Designing a nanobody against a Streptomyces phosphopantetheine-binding protein

The target, a phosphopantetheine-binding protein from Streptomyces (possibly one domain of it): MPLNSARFELTQVRADILSLLGEHIPVQEGVPDDEDLSARGLTSMAIVALIYSIEDHFEVEIPESQMQLRNFLTVKGITEIVLANQR

The starting nanobody, numbered sequentially rather than by an antibody scheme: EVQLVESGGGLVQPGGSLRLSCAASGRTSRINEMGWFRQAPGKGRELVASISTRDGSTYYPDSVEGRFTISRDNAKRMVYLQMNSLRAEDTAVYYCAALILLGGGPLQLYWGQGTQVTVSS

Predicted complex (target, then binder):
């Protein structure tokens, strides 16, 4: 078992991000990791809501310096933010 | 710099209605989007409605869609949340939020102090 047992694995992190995104945009057909989520209707205020959901769900604290719109426009970007802040 | 002040909260029975108001002041011309969040005890803040200042487009999560309506009056610098068919699970502190987007920098987010909504029989 990893020393950080509260840490989520990459596959699970991505799956959970898609579940959280599904509260705001359609995800049923699958979402390519590099797709611009704004094209699916993800608004800037929904990104703020998503940040809070991520912090609550993954028990992470995202630094204000990383709370930039461009960091949350793709599944890949969101996954990277979560993985970087799991400590 | 933006200040937001909420009003209109209170105690209401299930099935009832309330209308929340949010007065914005300060440098409001740069606001890109406004919205309402709520926070129940022991839970995180949850977005319940938002509206673009650019084209007036709105967004609602499934939990409130069809029951809550956000609207705004730019001339009066007001944003409203009409809440109908209220349920016990809508009990929370409701916060007005304003978002300013600056290229390359962090999201600038402003909050009001909140107004309590309690739905109880």
């Amino acid at each position: 078992m990893p020393l950080n047992s509260a840490r989520f694995e990459l596959t699970q992190v991505r799956a959970d991000i898609l579940s959280l995104l599904g509260e705001h945009i359609p995800v049923q057909e699958g979402v390519p990791d590099d797709e611009d989520l704004s094209a699916r209707g993800l608004t800037s205020m929904a990104i703020v809501a998503l940040i809070y959901s991520i912090e609550d769900h993954f028990e992470v604290e995202i630094p204000e310096s990383q709370m930039q719109l461009r960091n949350f426009l793709t599944v890949k970007g969101i996954t990277e933010i979560v993985l970087a802040n799991q400590r | 710099e933006v200040q937001l002040v909420e009003s209109g909260g209170g105690l209401v029975q299930p099935g009832g209605s309330l209308r929340l108001s949010c007065a914005a002041s300060g440098r409001t011309s740069r606001i890109n989007e406004m919205g309402w969040f709520r926070q129940a005890p022991g839970k995180g803040r949850e977005l319940v409605a938002s509206i673009s200042t650019r084209d007036g487009s709105t967004y609602y999560p499934d939990s409130v869609e069809g029951r809550f309506t956000i609207s705004r009056d730019n001339a009066k610098r007001m944003v409203y949340l009409q809440m109908n068919s209220l349920r016990a699970e809508d009990t929370a502190v409701y916060y007005c939020a304003a978002l300013i987007l600056l290229g390359g920098g962090p999201l600038q987010l402003y909050w009001g102090q909140g107004t309590q909504v309690t739905v109880s029989s």

Every structure and outcome here comes from computer prediction, and none was measured in a lab.

The first mutant changed G to S at position 35, L to V at 101 and G to R at 105, and ranked far lower than the parent sequence. The binder's L101 had rested against the target's S44, while G35 and G105 had grazed target residues M45 and Q68. The mutant could not be docked reliably, so the cause was unclear.

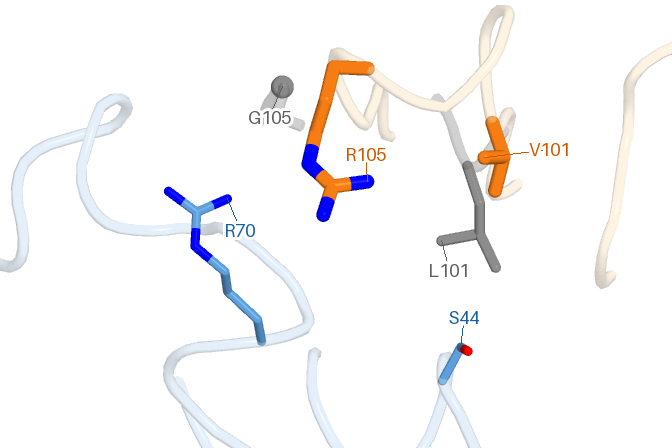
G105R and L101V laid onto the parent's pose near target S44 and R70, with old side chains gray, new ones orange and target residues blue. Only one of the repeated predictions is pictured each time, with dashes for its possible hydrogen bonds; only those that persist from model to model count as bonds in the text.

G to R at position 35, with P to N at 106, was predicted to diminish binding sharply, and no dependable complex emerged. Arginine may have been too bulky beside the target's M45, or asparagine a poor substitute for the rigid proline that lay against its E64.

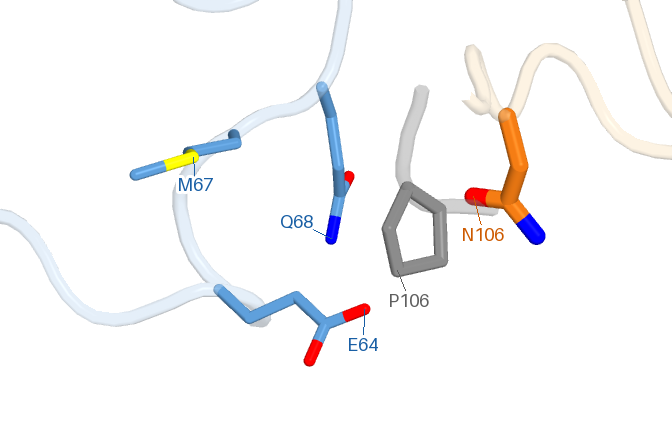
P106N laid onto the parent's pose, with target E64, M67 and Q68.

Combining E to H at position 33, L to I at 107 and L to V at 109 gave a poorer predicted binder. The two CDR3 replacements kept their predecessors' contacts, and I107 also reached the target's Q68. Histidine, however, lost the glutamate's hydrogen bond to the backbone of target M45, which made it the likeliest culprit.

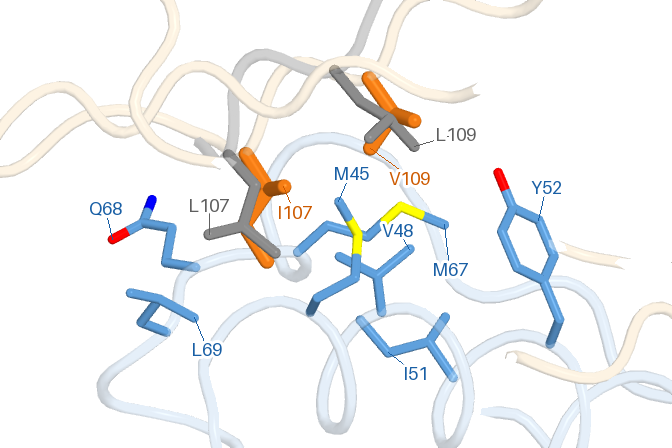
L107I and L109V with target V48, M67, Q68 and L69.

S to D at position 57, G to I at 105 and L to D at 109 were together expected to hurt badly. The model found no convincing arrangement. The binder's S57 had made no lasting contact, but its L109 had covered the target's V48, where burying a charge would probably be costly.

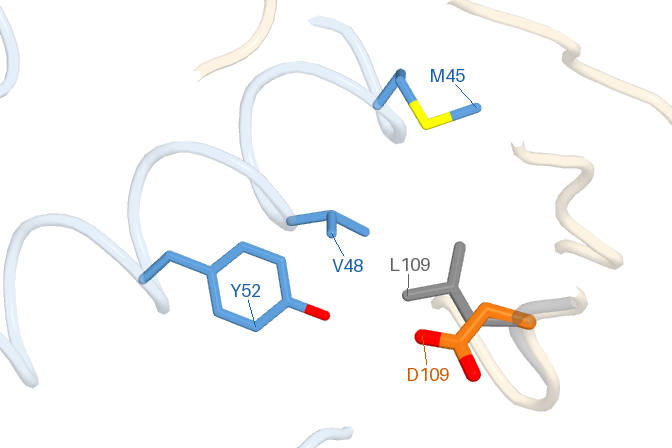
L109D laid onto the parent's pose, with target M45, V48 and Y52.

With E to Y at position 33 and A to S at 97, the nanobody ranked lower. Tyrosine still touched the target's M45 but lacked the backbone hydrogen bond, and serine gave up alanine's contact with that same methionine. Either loss could have mattered.

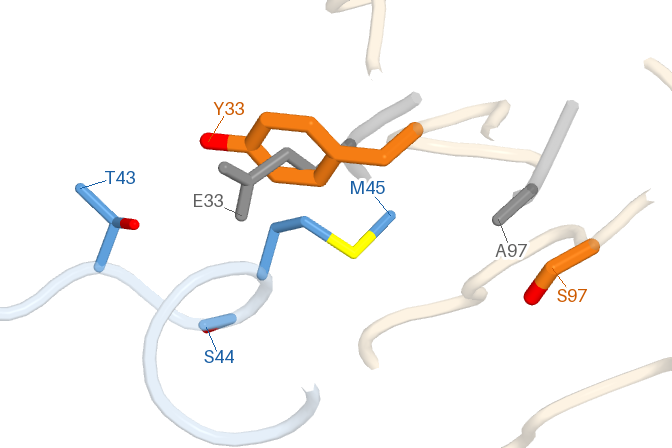
E33Y and A97S with target T43, S44 and M45.

G to E at position 104 left the ranking essentially unchanged. Where glycine had only brushed the target's Q68 and R70, glutamate formed a salt bridge and a backbone hydrogen bond with R70. Exposed charge pairs compete with water, perhaps explaining why this one added nothing. The starting sequence remained the parent.

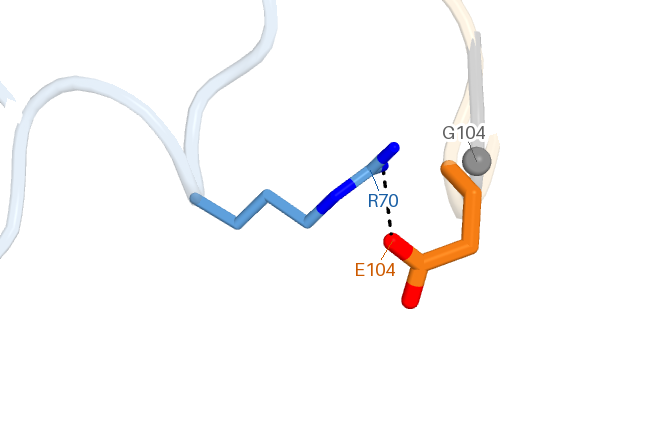
G104E with target R70.

M to V at position 34, G to S at 105 and L to Y at 107 produced a better predicted binder, which became the parent sequence. Positions 34 and 105 stayed marginal to the interface. Tyrosine kept leucine's contacts with the target's M67 and L69, including a backbone-to-backbone hydrogen bond with M67, and extended to V48 and I51. The binder's L101 and P106 also gained contacts. A larger ring filling this hydrophobic patch was a plausible explanation, though the mutations were not tested separately.

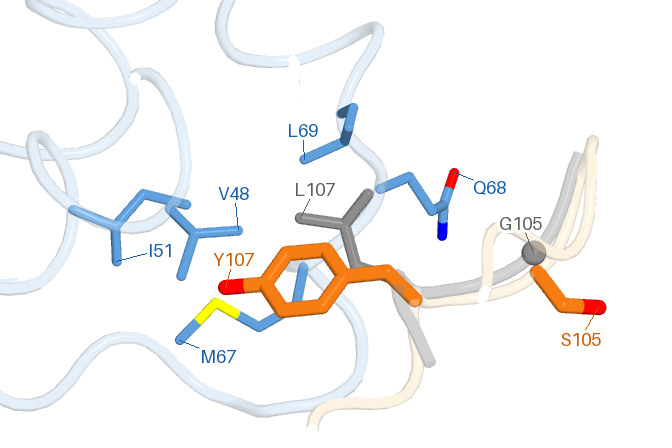
L107Y and G105S with target V48, I51, M67, Q68 and L69.

On this new parent, S to M at position 50 was expected to reduce affinity. Methionine added the target's T43 to serine's contact with M45, but the binder's L99, L101 and P106 each lost a contact. The longer side chain may have nudged CDR3 out of place.

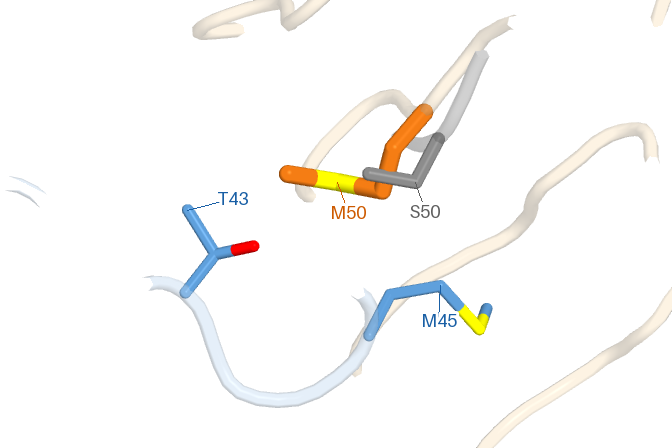
S50M with target T43 and M45.

E to L at position 33, paired with P to Y at 106, ranked lower. Leucine could not hydrogen-bond to the backbone of the target's M45. Tyrosine traded proline's contacts with target E64, S65 and M67 for a hydrogen bond to Q68, and the binder's Y107 slipped off target I51.

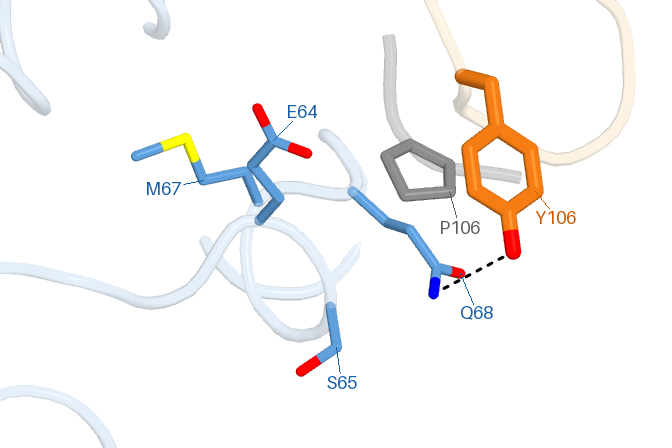
P106Y with target E64, S65, M67 and Q68.

When P to Y at position 106 came instead with Y to W at 107, predicted binding held roughly level, and the parent was kept. Tryptophan still covered the target's V48 and L69 but lost I51 and M67. New hydrogen bonds from binder residues 104 to 106 to the target's Q68, L69 and R70 may have compensated. This hinted that the previous mutant had suffered mainly at position 33.

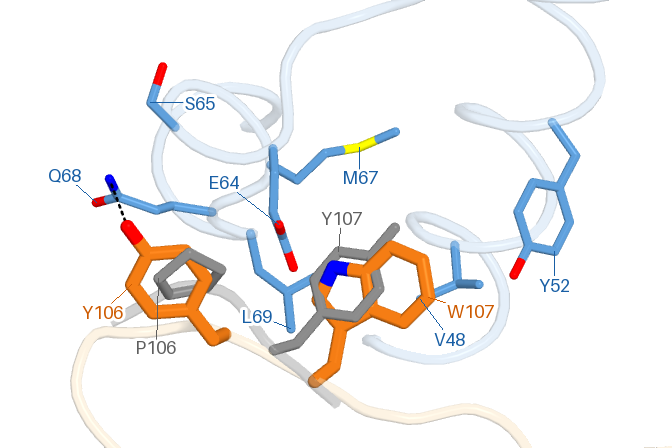
Y107W and P106Y with target V48, E64, M67, Q68 and L69.

G to S at position 104, S to G at 105 and Y to K at 107 were predicted to diminish binding greatly. No trustworthy structure resulted. Positions 104 and 105 had been peripheral, so suspicion fell on lysine, which put a charge where tyrosine had met the target's hydrophobic V48, I51, M67 and L69.

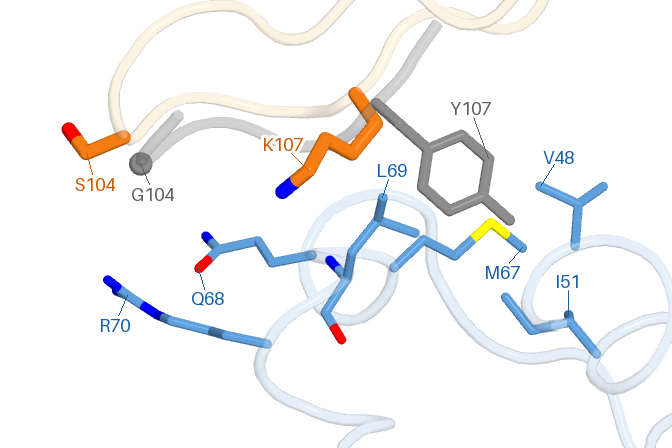
Y107K and G104S with target V48, I51, M67, L69 and R70.

A mutant carrying E to H at position 33, Y to G at 59 and L to G at 99 ranked far lower, and its placement was uncertain. It removed the side chains that had hydrogen-bonded to the target's M45 backbone and H24, plus a leucine spanning target S44, M45 and V48. The blame could not be divided.

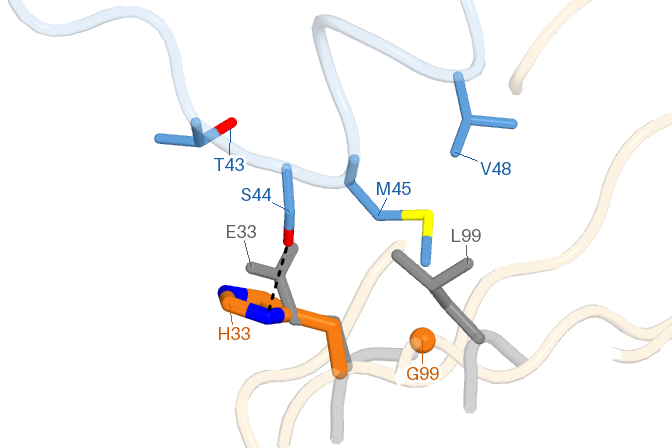
E33H and L99G with target T43, S44, M45 and V48.

A to L at position 97 and L to H at 99 made a much poorer predicted binder. The new leucine reached the target's M45 and V48, while histidine abandoned them and hydrogen-bonded to S44. Further away, the binder's Y59 lost its bond to target H24, suggesting that the new side chains had disturbed the wider fit.

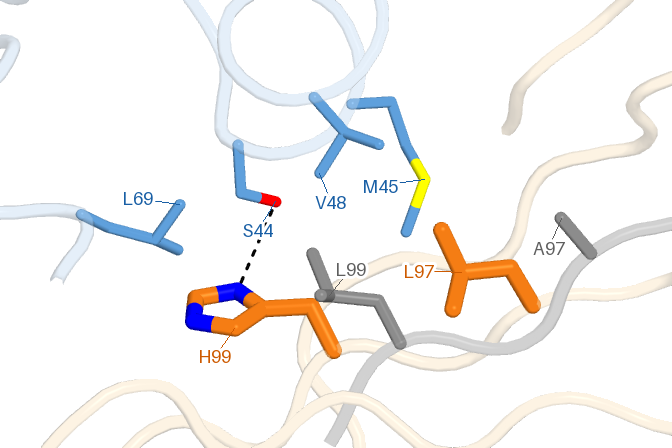
L99H and A97L with target S44, M45, V48 and L69.

On its own, E to K at position 33 was expected to reduce affinity severely. The complex could no longer be modelled with confidence. Glutamate had sat by the target's S44 and M45 at the start of a helix, where exposed backbone NH groups favor a negative hydrogen-bond acceptor. Lysine offered the opposite, and the histidine, tyrosine and leucine tried earlier also lacked that negative charge.

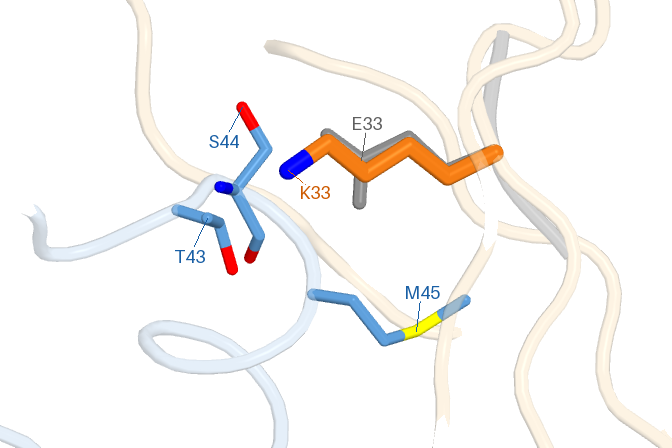
E33K laid onto the parent's pose, with target T43, S44 and M45.

V to M at position 34, G to M at 35 and L to T at 101 ranked far lower. The nanobody docked differently: its M35 met the target's L69, formerly the partner of L101, while T101 hydrogen-bonded to target E64. Like the earlier replacements of G35, this suggested little room beside target M45, though none was made alone.

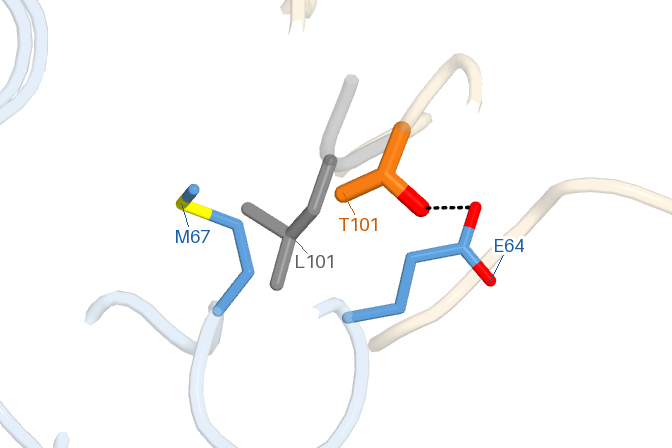
L101T with target E64 and M67, the old binder laid onto the new pose.

S to F at position 29 was expected to hurt substantially. Neither residue made steady contact with the target, yet the binder's L101 lost target L69, and its P106 lost S65 and M67. The contacts did not reveal how a CDR1 mutation caused this.

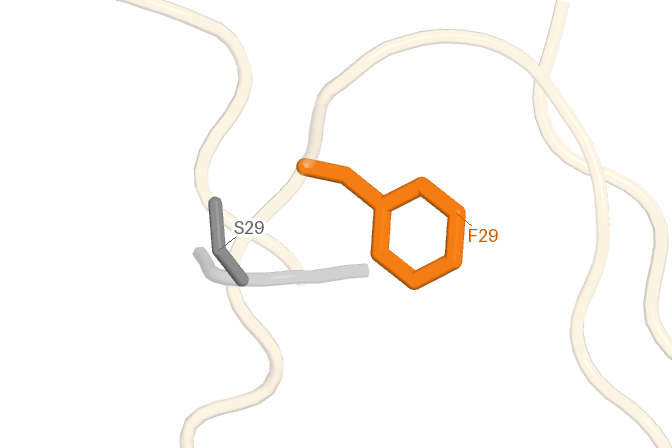
S29F, with the old binder laid onto the new pose and no target residue close enough to draw.

L to I at position 109 was predicted to boost binding and was carried forward. Isoleucine only skimmed the target's M45, V48 and Y52, whereas leucine had pressed against the latter two. The binder's L101 regained target S44, so the branched side chain may have helped indirectly, by shaping CDR3.

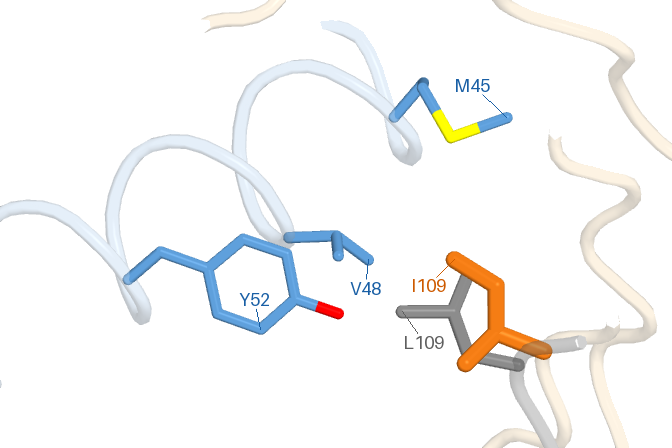
L109I with target M45, V48 and Y52.

Adding L to I at position 101 and G to E at 103 was expected to enhance affinity, and this mutant became the parent sequence. Isoleucine kept the target's L69 but released S44. Glutamate made no persistent contact, and glycine's backbone hydrogen bond to target R70 disappeared. The contacts did not account for the gain.

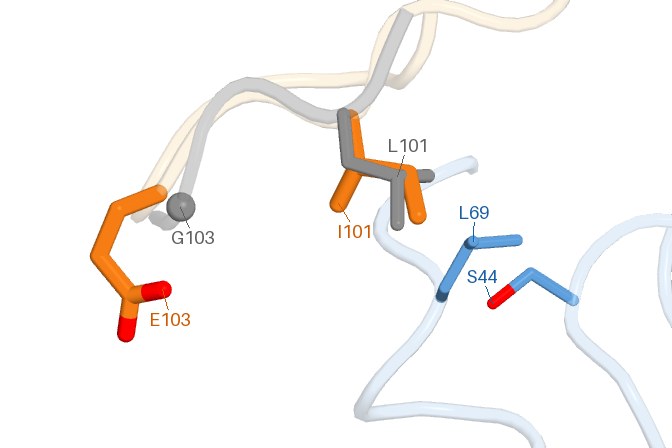
L101I and G103E with target S44 and L69.

Y to R at position 107 ranked far lower and was discarded. Arginine held none of tyrosine's contacts with the target's V48, I51, M67 and L69, and the binder's neighboring P106 lost its grip too. As with lysine, a charged side chain appeared ill suited to this greasy surface.

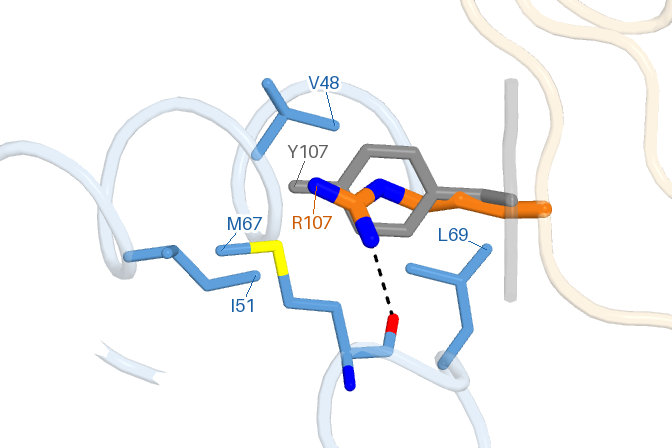
Y107R with target V48, I51, M67 and L69.

The best design overall ranked far higher than the start and had a confidently predicted interface. It carried M34V, L101I, G103E, G105S, L107Y and L109I.

Its sequence: EVQLVESGGGLVQPGGSLRLSCAASGRTSRINEVGWFRQAPGKGRELVASISTRDGSTYYPDSVEGRFTISRDNAKRMVYLQMNSLRAEDTAVYYCAALIILEGSPYQIYWGQGTQVTVSS

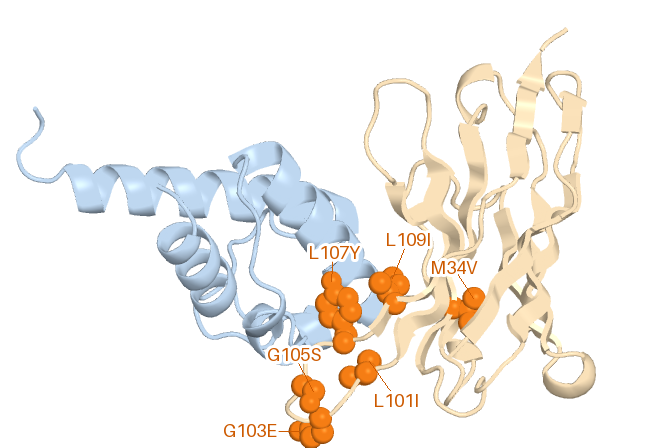
The final complex, with the target pale blue, the binder pale orange and side chains that differ from the start as orange spheres.

The predictions favored a mostly hydrophobic interface with a few well-placed hydrogen bonds. Binder position 33 preferred glutamate, bonding to the backbone of target S44 and M45. Position 107 suited an aromatic ring, tyrosine in the best design, over target V48, I51, M67 and L69, with its backbone paired to M67. The binder's F37, L47, L99 and W111 covered the target helix from S44 to Y52, I101 met target L69, P106 lay against target E64 and M67, and Y59 hydrogen-bonded to target H24. Isoleucine was preferred to leucine at 109.

The predictions argued against replacing the binder's E33, putting positive charge at 107, or adding bulk at 29 or 50. Less certainly, they disfavored enlarging positions 35 and 97, putting glycine or histidine at 99, and placing a charge at 109. A salt bridge to the target's R70 brought no predicted benefit.